The target is methylated-DNA--[protein]-cysteine S-methyltransferase from the Terrabacteria group.

Target sequence: MGQTVTWYYCKMIINNEEWIIAASDKGLIFVGQTEQELINYKDKIKNQEIILRENGDKLVRYCNQIKEYFHHQRKVFTLPLDLIGTTFQQVVWNSLLTIPYGQTKYYQEIAEIINRPQATRAVGQAIGANPVLIIVPCHRVIGKNKNLTGFRGGLTLKEHLLKLEQE

Starting minibinder sequence: PSPEELEERLDSMLDELKRIGGEPGPRFEKKLEKFSDDELLNLLDRGLTVLFDVQDDKRFAAANPSKVKLLQRYIDGADRVDNRR

In silico complex, binder last:
């Protein structure tokens, strides 16, 4: 019997779009758009037994900051993160946190930041596996030919977030 | 991770890479050229994870310099194959 971990989650609606937010006792674990995406993400984690419990009261701080972001009232998040992934994925995701609101970087620049300048496509795959949309700002990474690949939320959402941050 | 876990993961990764194409170099890279994109990127993620873990433990890396260097040569080769795509 391995350790059992509870993830608390809630659904929120922002501008007629559904968002699913989940956190552990350590911090934010997941931001995505459907309950099924959260379930699929949970099921990929094999070294823990994870119980999902709906509880918006435990997520108020997370939900409030995300609402503020969408309403142009917040550019910087102060939320604890509990990023679950391979060491390579975590190194990549942490490098994304250095990209300021309203700015972008190329995939090649991320590869350079982590001292693997040759690993641009592997970096792109790690960026596409980002479990925490918006707060870990994978939408701020772009290709030189305007390639928007590597974003889990789809190209429409990526374009929306980039436009939002230019407003 | 413990030194014992790092050694096991490093040895296991090196064994897998050797089974693919022997020593780092053109033969190894030629074998990787036959991998699908998914297979190659999966290998890179796993190999880079081991490389970062072993390099982050400076005492372990200093005690295992040849194996760490060998892993780096394999990963550099896999990166070259990926870059040609």
């Amino acid at each position: 019997m391995g350790q059992t971990v509870t993830w608390y989650y809630c659904k929120m609606i922002i501008n007629n779009e559904e968002w699913i937010i989940a956190a552990s006792d350590k911090g934010l674990i997941f931001v995505g758009q459907t309950e099924q995406e959260l379930i699929n993400y949970k099921d990929k984690i094999k070294n823990q037994e994870i119980i999902l419990r709906e509880n918006g009261d435990k997520l108020v701080r997370y939900c409030n900051q995300i609402k503020e972001y969408f309403h142009h009232q917040r550019k910087v998040f102060t939320l604890p993160l509990d990023l679950i992934g391979t060491t390579f994925q975590q190194v990549v995701w942490n490098s994304l946190l250095t990209i300021p609101y309203g700015q972008t970087k190329y995939y090649q620049e991320i590869a350079e930041i982590i001292n693997r300048p040759q690993a641009t496509r592997a970096v792109g795959q790690a960026i596409g596996a980002n479990p925490v949309l918006i707060i870990v700002p994978c939408h701020r990474v772009i290709g030189k030919n305007k390639n928007l690949t590597g974003f889990r939320g789809g190209l429409t959402l990526k374009e929306h977030l980039l436009k939002l941050e230019q407003e | 991770p413990s030194p014992e876990e790092l050694e096991e993961r490093l040895d296991s990764m090196l064994d897998e890479l050797k089974r693919i194409g022997g020593e780092p170099g053109p033969r190894f890279e030629k074998k990787l050229e036959k991998f699908s994109d998914d297979e190659l990127l999966n290998l890179l993620d796993r190999g880079l994870t081991v490389l970062f873990d072993v390099q982050d433990d400076k005492r372990f890396a200093a005690a295992n310099p040849s194996k760490v260097k060998l892993l780096q040569r394999y990963i550099d080769g896999a990166d070259r194959v990926d870059n040609r795509r």

Every binding verdict here, like every structure, comes from computation rather than measurement.

Problem: Is swapping the binder's aspartate 79 to glutamate predicted to enhance binding over the starting design?

Solution: Yes, it greatly enhances predicted binding, and this candidate becomes the running best. In helix 5, either residue forms a salt bridge with the target's Arg116 and rests against its Gln118 and Ala119. The binder's Asn83 gains a hydrogen bond to Gln118, while its Arg85 comes near the like-charged target Arg121. Glutamate is one carbon longer, which may let it meet Arg116 with less strain.

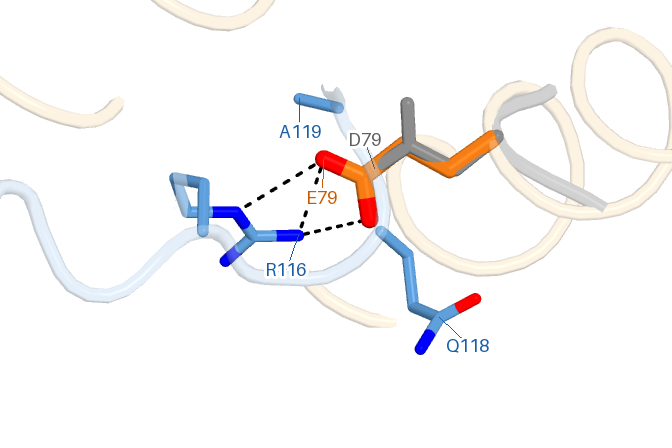
Aspartate 79 to glutamate, with the old side chain in gray, the new one in orange, and target Arg116, Gln118 and Ala119 in blue. Each close-up shows one of several predicted models, with close polar atoms joined by dashes; the discussion ignores those that don't recur across predictions.

Problem: Can the aspartate 56 to alanine candidate out-bind the running best?

Solution: Yes, it is predicted to, and the swap is carried forward. Neither residue at this helix 3 position keeps a steady contact with the target, so contacts do not explain the gain. Alanine favors helices more than aspartate does and may steady this one.

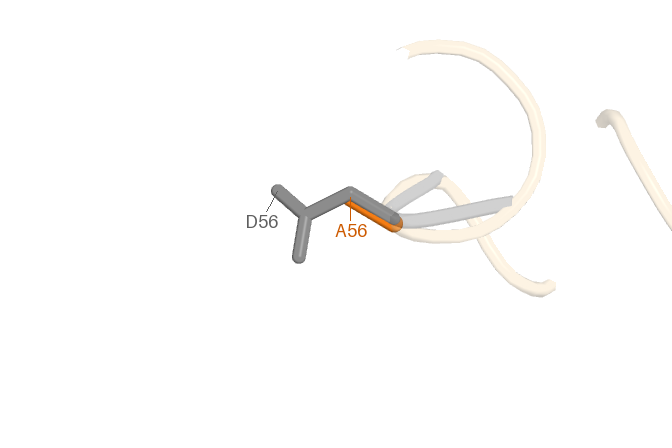
Aspartate 56 to alanine, with no target residue close enough to draw.

Problem: Rank aspartate 82 to tyrosine against the running best: which binds the target more strongly?

Solution: The running best is predicted to bind far more strongly. Asp82, in binder helix 5, lies against target Arg121 and forms a salt bridge with it. Tyrosine makes a backbone hydrogen bond with that arginine and also touches target Ala122 and Gln125, but the binder's Leu41, Leu44 and Asn83 each lose a contact. Broader packing seems a poor substitute for the charge pair.

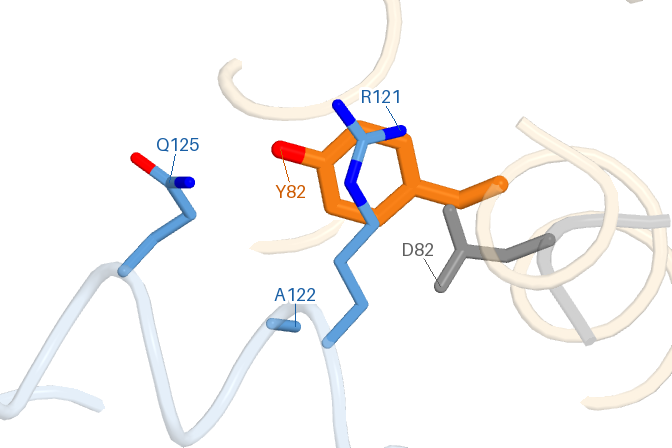
Aspartate 82 to tyrosine, beside target Arg121, Ala122 and Gln125.

Problem: Could you check whether aspartate 45 to serine gives the target a stronger partner than the running best?

Solution: No, it gives a weaker one in the prediction. From binder helix 3, Asp45 hydrogen-bonds to target Thr86 and nestles against both it and Phe88. The smaller serine only grazes the target's Phe88, Ala122 and Gln125. The binder's Thr49 picks up a hydrogen bond to Thr86, but its Leu44 and Asp53 lose packing, which suggests that aspartate helps seat the whole helix.

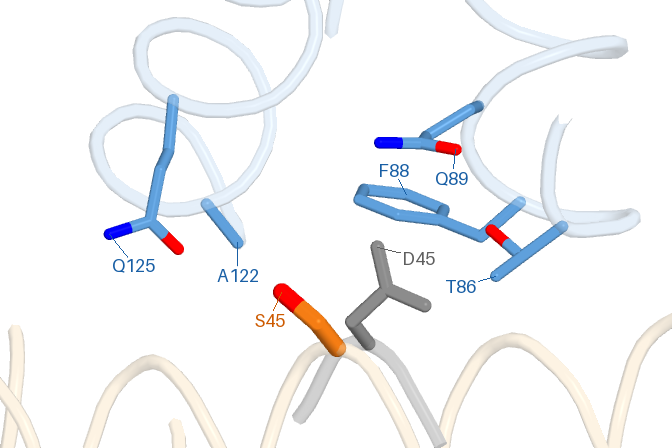
Aspartate 45 to serine, with target Thr86, Phe88, Ala122 and Gln125.

Problem: Is aspartate 82 to arginine predicted to strengthen or weaken binding to the target?

Solution: It is predicted to weaken it sharply. This candidate cannot be placed reliably on the target, so its contacts are unknown. A likely cause is charge reversal, since the swap removes the salt bridge and puts a positive side chain where it would face target Arg121.

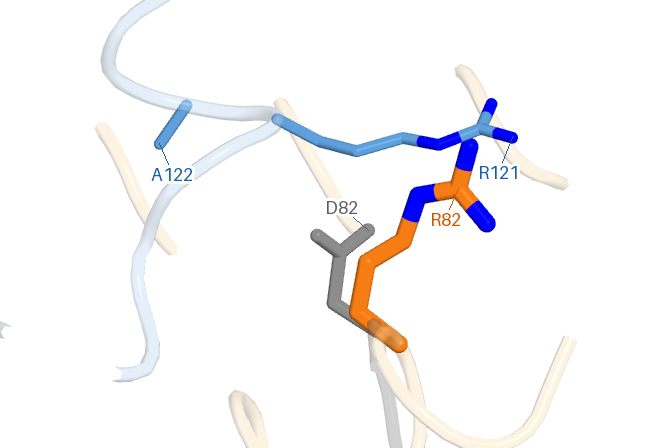
Aspartate 82 to arginine, shown with target Arg121 and Ala122.

Problem: Would aspartate 45 to leucine tighten or loosen the grip on the target?

Solution: It would loosen the modelled grip. Leucine gives up aspartate's contacts with target Thr86 and Phe88 and leans on Ala122 and Gln125 instead. The binder's Asp37 trades its salt bridge with target Arg121 for a backbone hydrogen bond, and binder Leu41 and Leu44 lose some packing. The greasy side chain may be competing for the surface those leucines use.

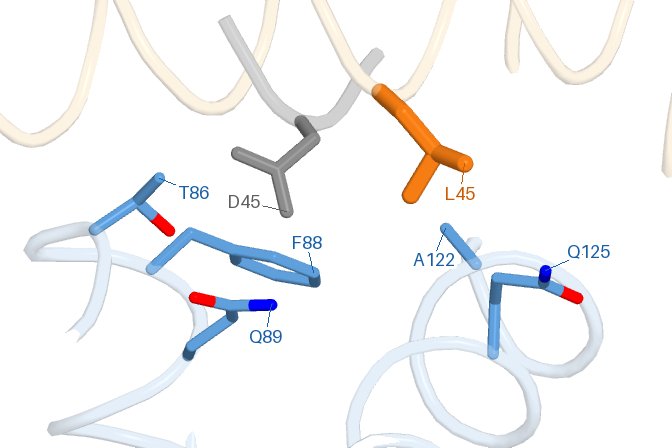
Aspartate 45 to leucine, among target Thr86, Phe88, Ala122 and Gln125.

Problem: Does the proline 1 to methionine candidate enhance binding to the target?

Solution: Yes, it enhances computed binding, so Met1 joins Ala56 and Glu79 in the running best. The position lies in a loop at the start of the binder, where neither residue holds a lasting contact with the target. Binder Thr49 now touches target Thr86, but how the swap would bring that about is unclear.

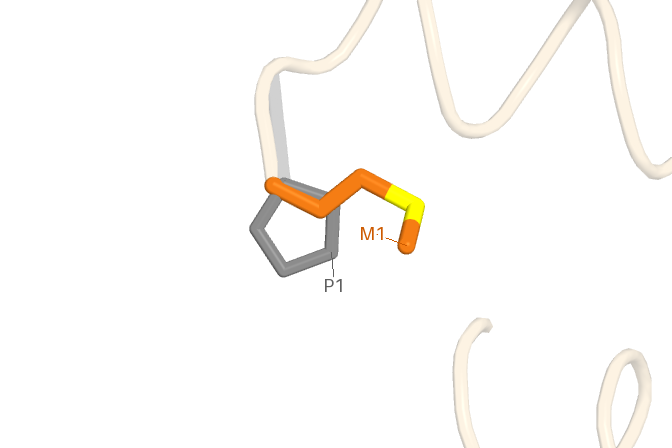
Proline 1 to methionine, with no target residue near enough to show.

Problem: Can the glutamate 79 to aspartate candidate out-bind the running best?

Solution: No, it falls far short in the prediction, and Glu79 stays. Aspartate still pairs with target Arg116 and touches Gln118 and Ala119, although binder Thr49 slips off target Thr86. Such similar contacts hardly account for so large a gap, but the preference for the longer acid now holds in both directions, hinting that reach matters.

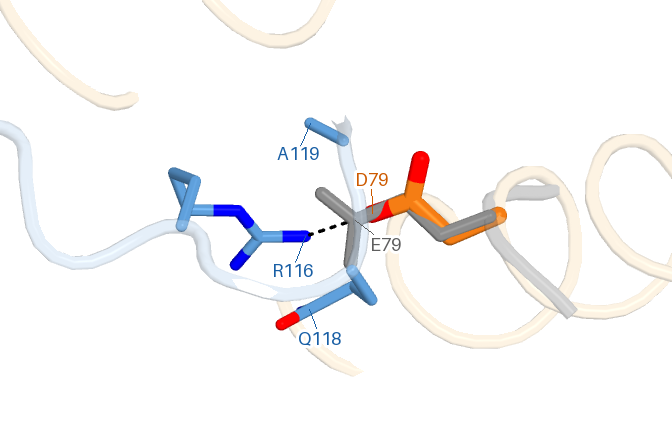
Glutamate 79 to aspartate, next to target Arg116, Gln118 and Ala119.

Problem: Rank aspartate 45 to histidine against the running best: which binds more strongly?

Solution: The running best has the stronger predicted binding. Histidine keeps the hydrogen bond to target Thr86 and the contact with Phe88, and it reaches Gln89 too. One helical turn away, however, binder Thr49 loses its packing against target Thr87 and its hydrogen bond to the Phe88 backbone. Bonding to Thr86 is apparently not enough if the ring unsettles a neighbor.

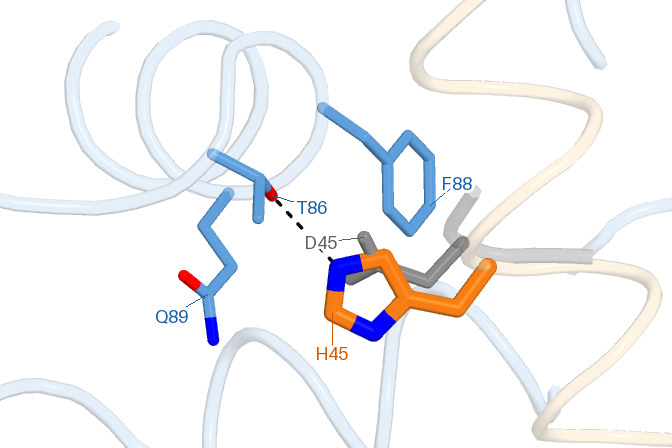
Aspartate 45 to histidine, beside target Thr86, Phe88 and Gln89.

Problem: If you have time, could you check whether leucine 51 to proline gives the target a stronger partner?

Solution: No, it is expected to give a much weaker one. The binder's Leu51 only brushes target Arg116, yet with proline no trustworthy bound arrangement emerges. Proline lacks the backbone hydrogen that a helix needs for its internal bonds, so it probably distorts helix 3, which carries much of the interface.

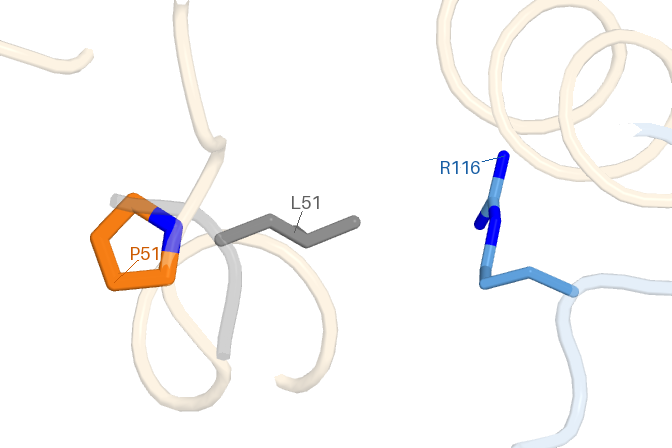
Leucine 51 to proline, laid onto the earlier design's pose near target Arg116.

Problem: Is aspartate 45 to lysine predicted to strengthen or weaken binding?

Solution: It is predicted to weaken it greatly. Lysine abandons the target's Thr86 and Phe88 and hydrogen-bonds to its Gln125. As with histidine, binder Thr49 loses hold of target Thr87 and the Phe88 backbone. The long, positive side chain thus costs both binder positions their usual anchorage, which may explain the steeper drop.

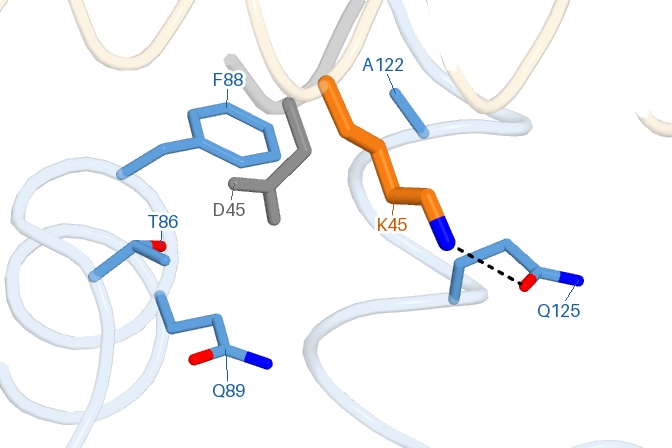
Aspartate 45 to lysine, with target Thr86, Phe88 and Gln125.

Problem: Would aspartate 45 to tryptophan tighten or loosen the grip on the target?

Solution: It would loosen the predicted grip a great deal. The large ring spreads over target Phe88, Gln89, Gln125 and Ala126 but makes no bond to Thr86. Despite some new contacts elsewhere, binder Thr49 again parts from target Thr87 and Phe88, and binder Asp37 loses its salt bridge. The site seems to suit a compact acid better than a bulky ring.

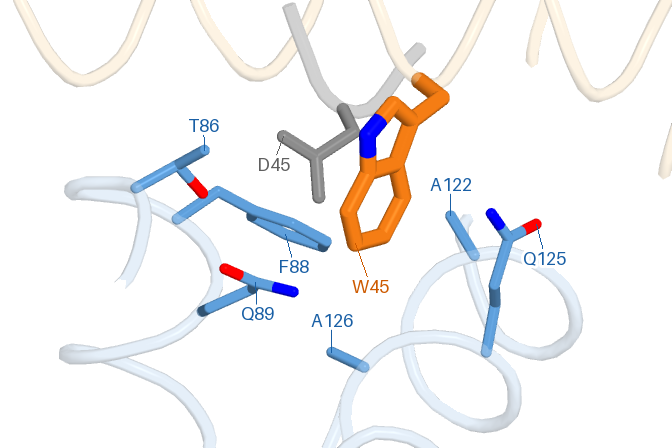
Aspartate 45 to tryptophan, among target Thr86, Phe88, Gln89, Gln125 and Ala126.

Problem: Does the threonine 49 to tyrosine candidate enhance binding to the target?

Solution: No, it reduces computed binding severely. Thr49, in binder helix 3, sits against target Thr86 and Thr87 and hydrogen-bonds to the backbone of Phe88. Tyrosine retains only the Thr86 contact, while binder Asp45 loses its hold on that residue and binder Asp37 loses its salt bridge. Tyrosine's hydroxyl probably lies too far out to stand in for threonine's.

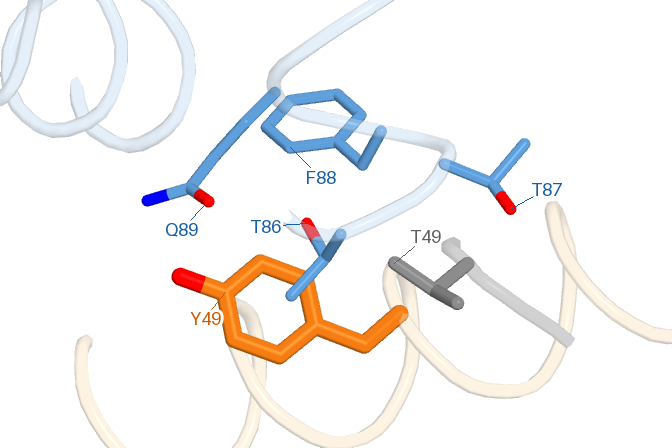
Threonine 49 to tyrosine, alongside target Thr86, Thr87, Phe88 and Gln89.

Problem: Can the glutamate 79 to phenylalanine candidate out-bind the running best?

Solution: No, its modelled binding falls far short. Phenylalanine still lies against target Gln118 and Ala119 but cannot form a salt bridge with Arg116. The binder's Asp76 also loses its bridge to that arginine, and its Asn83 no longer bonds to Gln118. A new hydrogen bond from binder Gln55 to Arg116 appears unable to replace the paired charges.

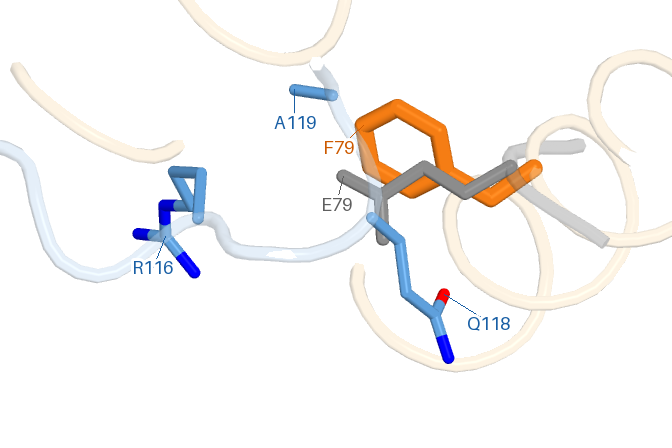
Glutamate 79 to phenylalanine, near target Arg116, Gln118 and Ala119.

Problem: Rank leucine 41 to alanine against the running best: which holds the target more strongly?

Solution: The running best does, by a wide predicted margin. Leu41, in binder helix 3, covers target Arg121, Ala122 and Gln125, whereas alanine reaches only Gln125. Binder Asn83 also loses its bond to the backbone of target Gln118. Trimming leucine to a methyl group likely leaves a gap against the target helix.

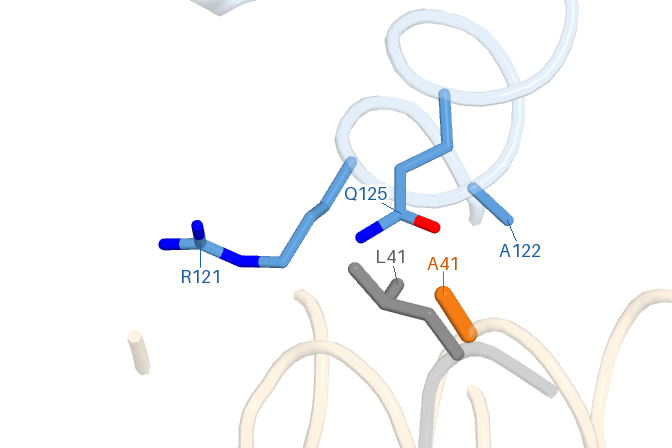
Leucine 41 to alanine, with target Arg121, Ala122 and Gln125.

Problem: Could you check whether aspartate 37 to tyrosine gives the target a stronger partner than the running best?

Solution: No, it is predicted to give a far weaker one. Asp37, in binder helix 3, forms a salt bridge with target Arg121, while tyrosine merely rests against it. Binder Thr49 also loses touch with target Thr86. As at binder position 82, the arginine seems to prefer an opposite charge to an aromatic neighbor.

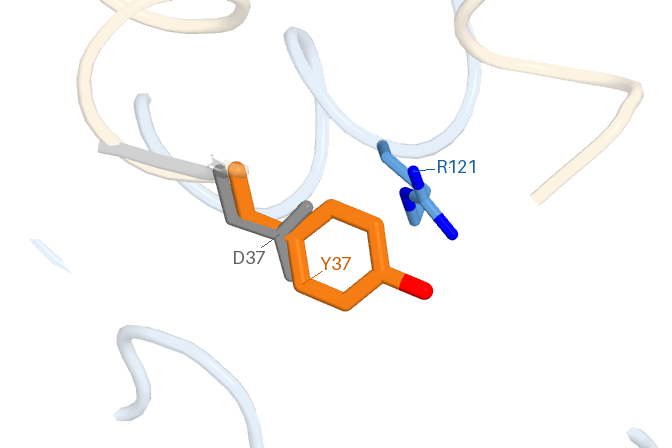
Aspartate 37 to tyrosine, beside target Arg121.

The best design overall carries proline 1 to methionine, aspartate 56 to alanine and aspartate 79 to glutamate. It ranks far above the start in predicted binding, and its interface is modelled with confidence.

Final sequence: MSPEELEERLDSMLDELKRIGGEPGPRFEKKLEKFSDDELLNLLDRGLTVLFDVQADKRFAAANPSKVKLLQRYIDGAERVDNRR

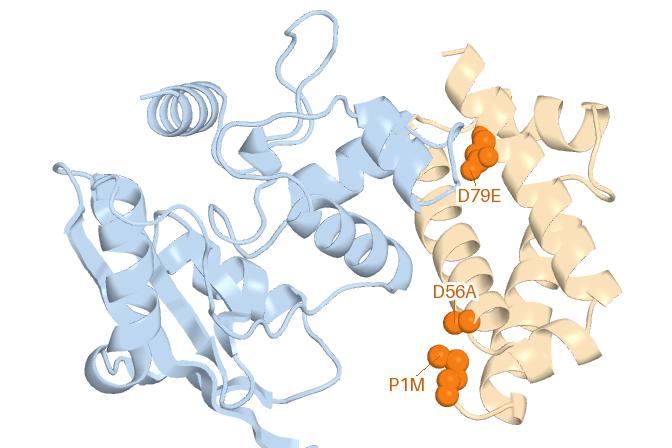
The final complex, with the target in pale blue, the binder in pale orange and the side chains that differ from the start as orange spheres.

The predictions favor a binder that meets this target's arginines with acids: Asp37 and Asp82 for target Arg121, and Asp76 and Glu79 for target Arg116, with glutamate much preferred to aspartate at 79. They also favor a hydrophobic face on helix 3, where Leu41 and Leu44 cover the area around target Ala122, and Leu48 and Phe52 meet target Phe88. Compact polar side chains suit the target stretch from Thr86 to Phe88, which takes hydrogen bonds from binder Asp45, Thr49 and Asp53, while binder Asn83 bonds to target Gln118. The roles of binder positions 44, 48, 52, 53, 76 and 83 rest on modelled contacts alone. Away from direct contact, the binder's Met1 and Ala56 are favored for uncertain reasons.

In the binder, the predictions argue against aromatic rings at 37, 49, 79 or 82, a positive charge at 45 or 82, shrinking Leu41, and proline within helix 3. They also favor leaving Asp45 alone, since every replacement tried there ranks lower, even those that touch more of the target.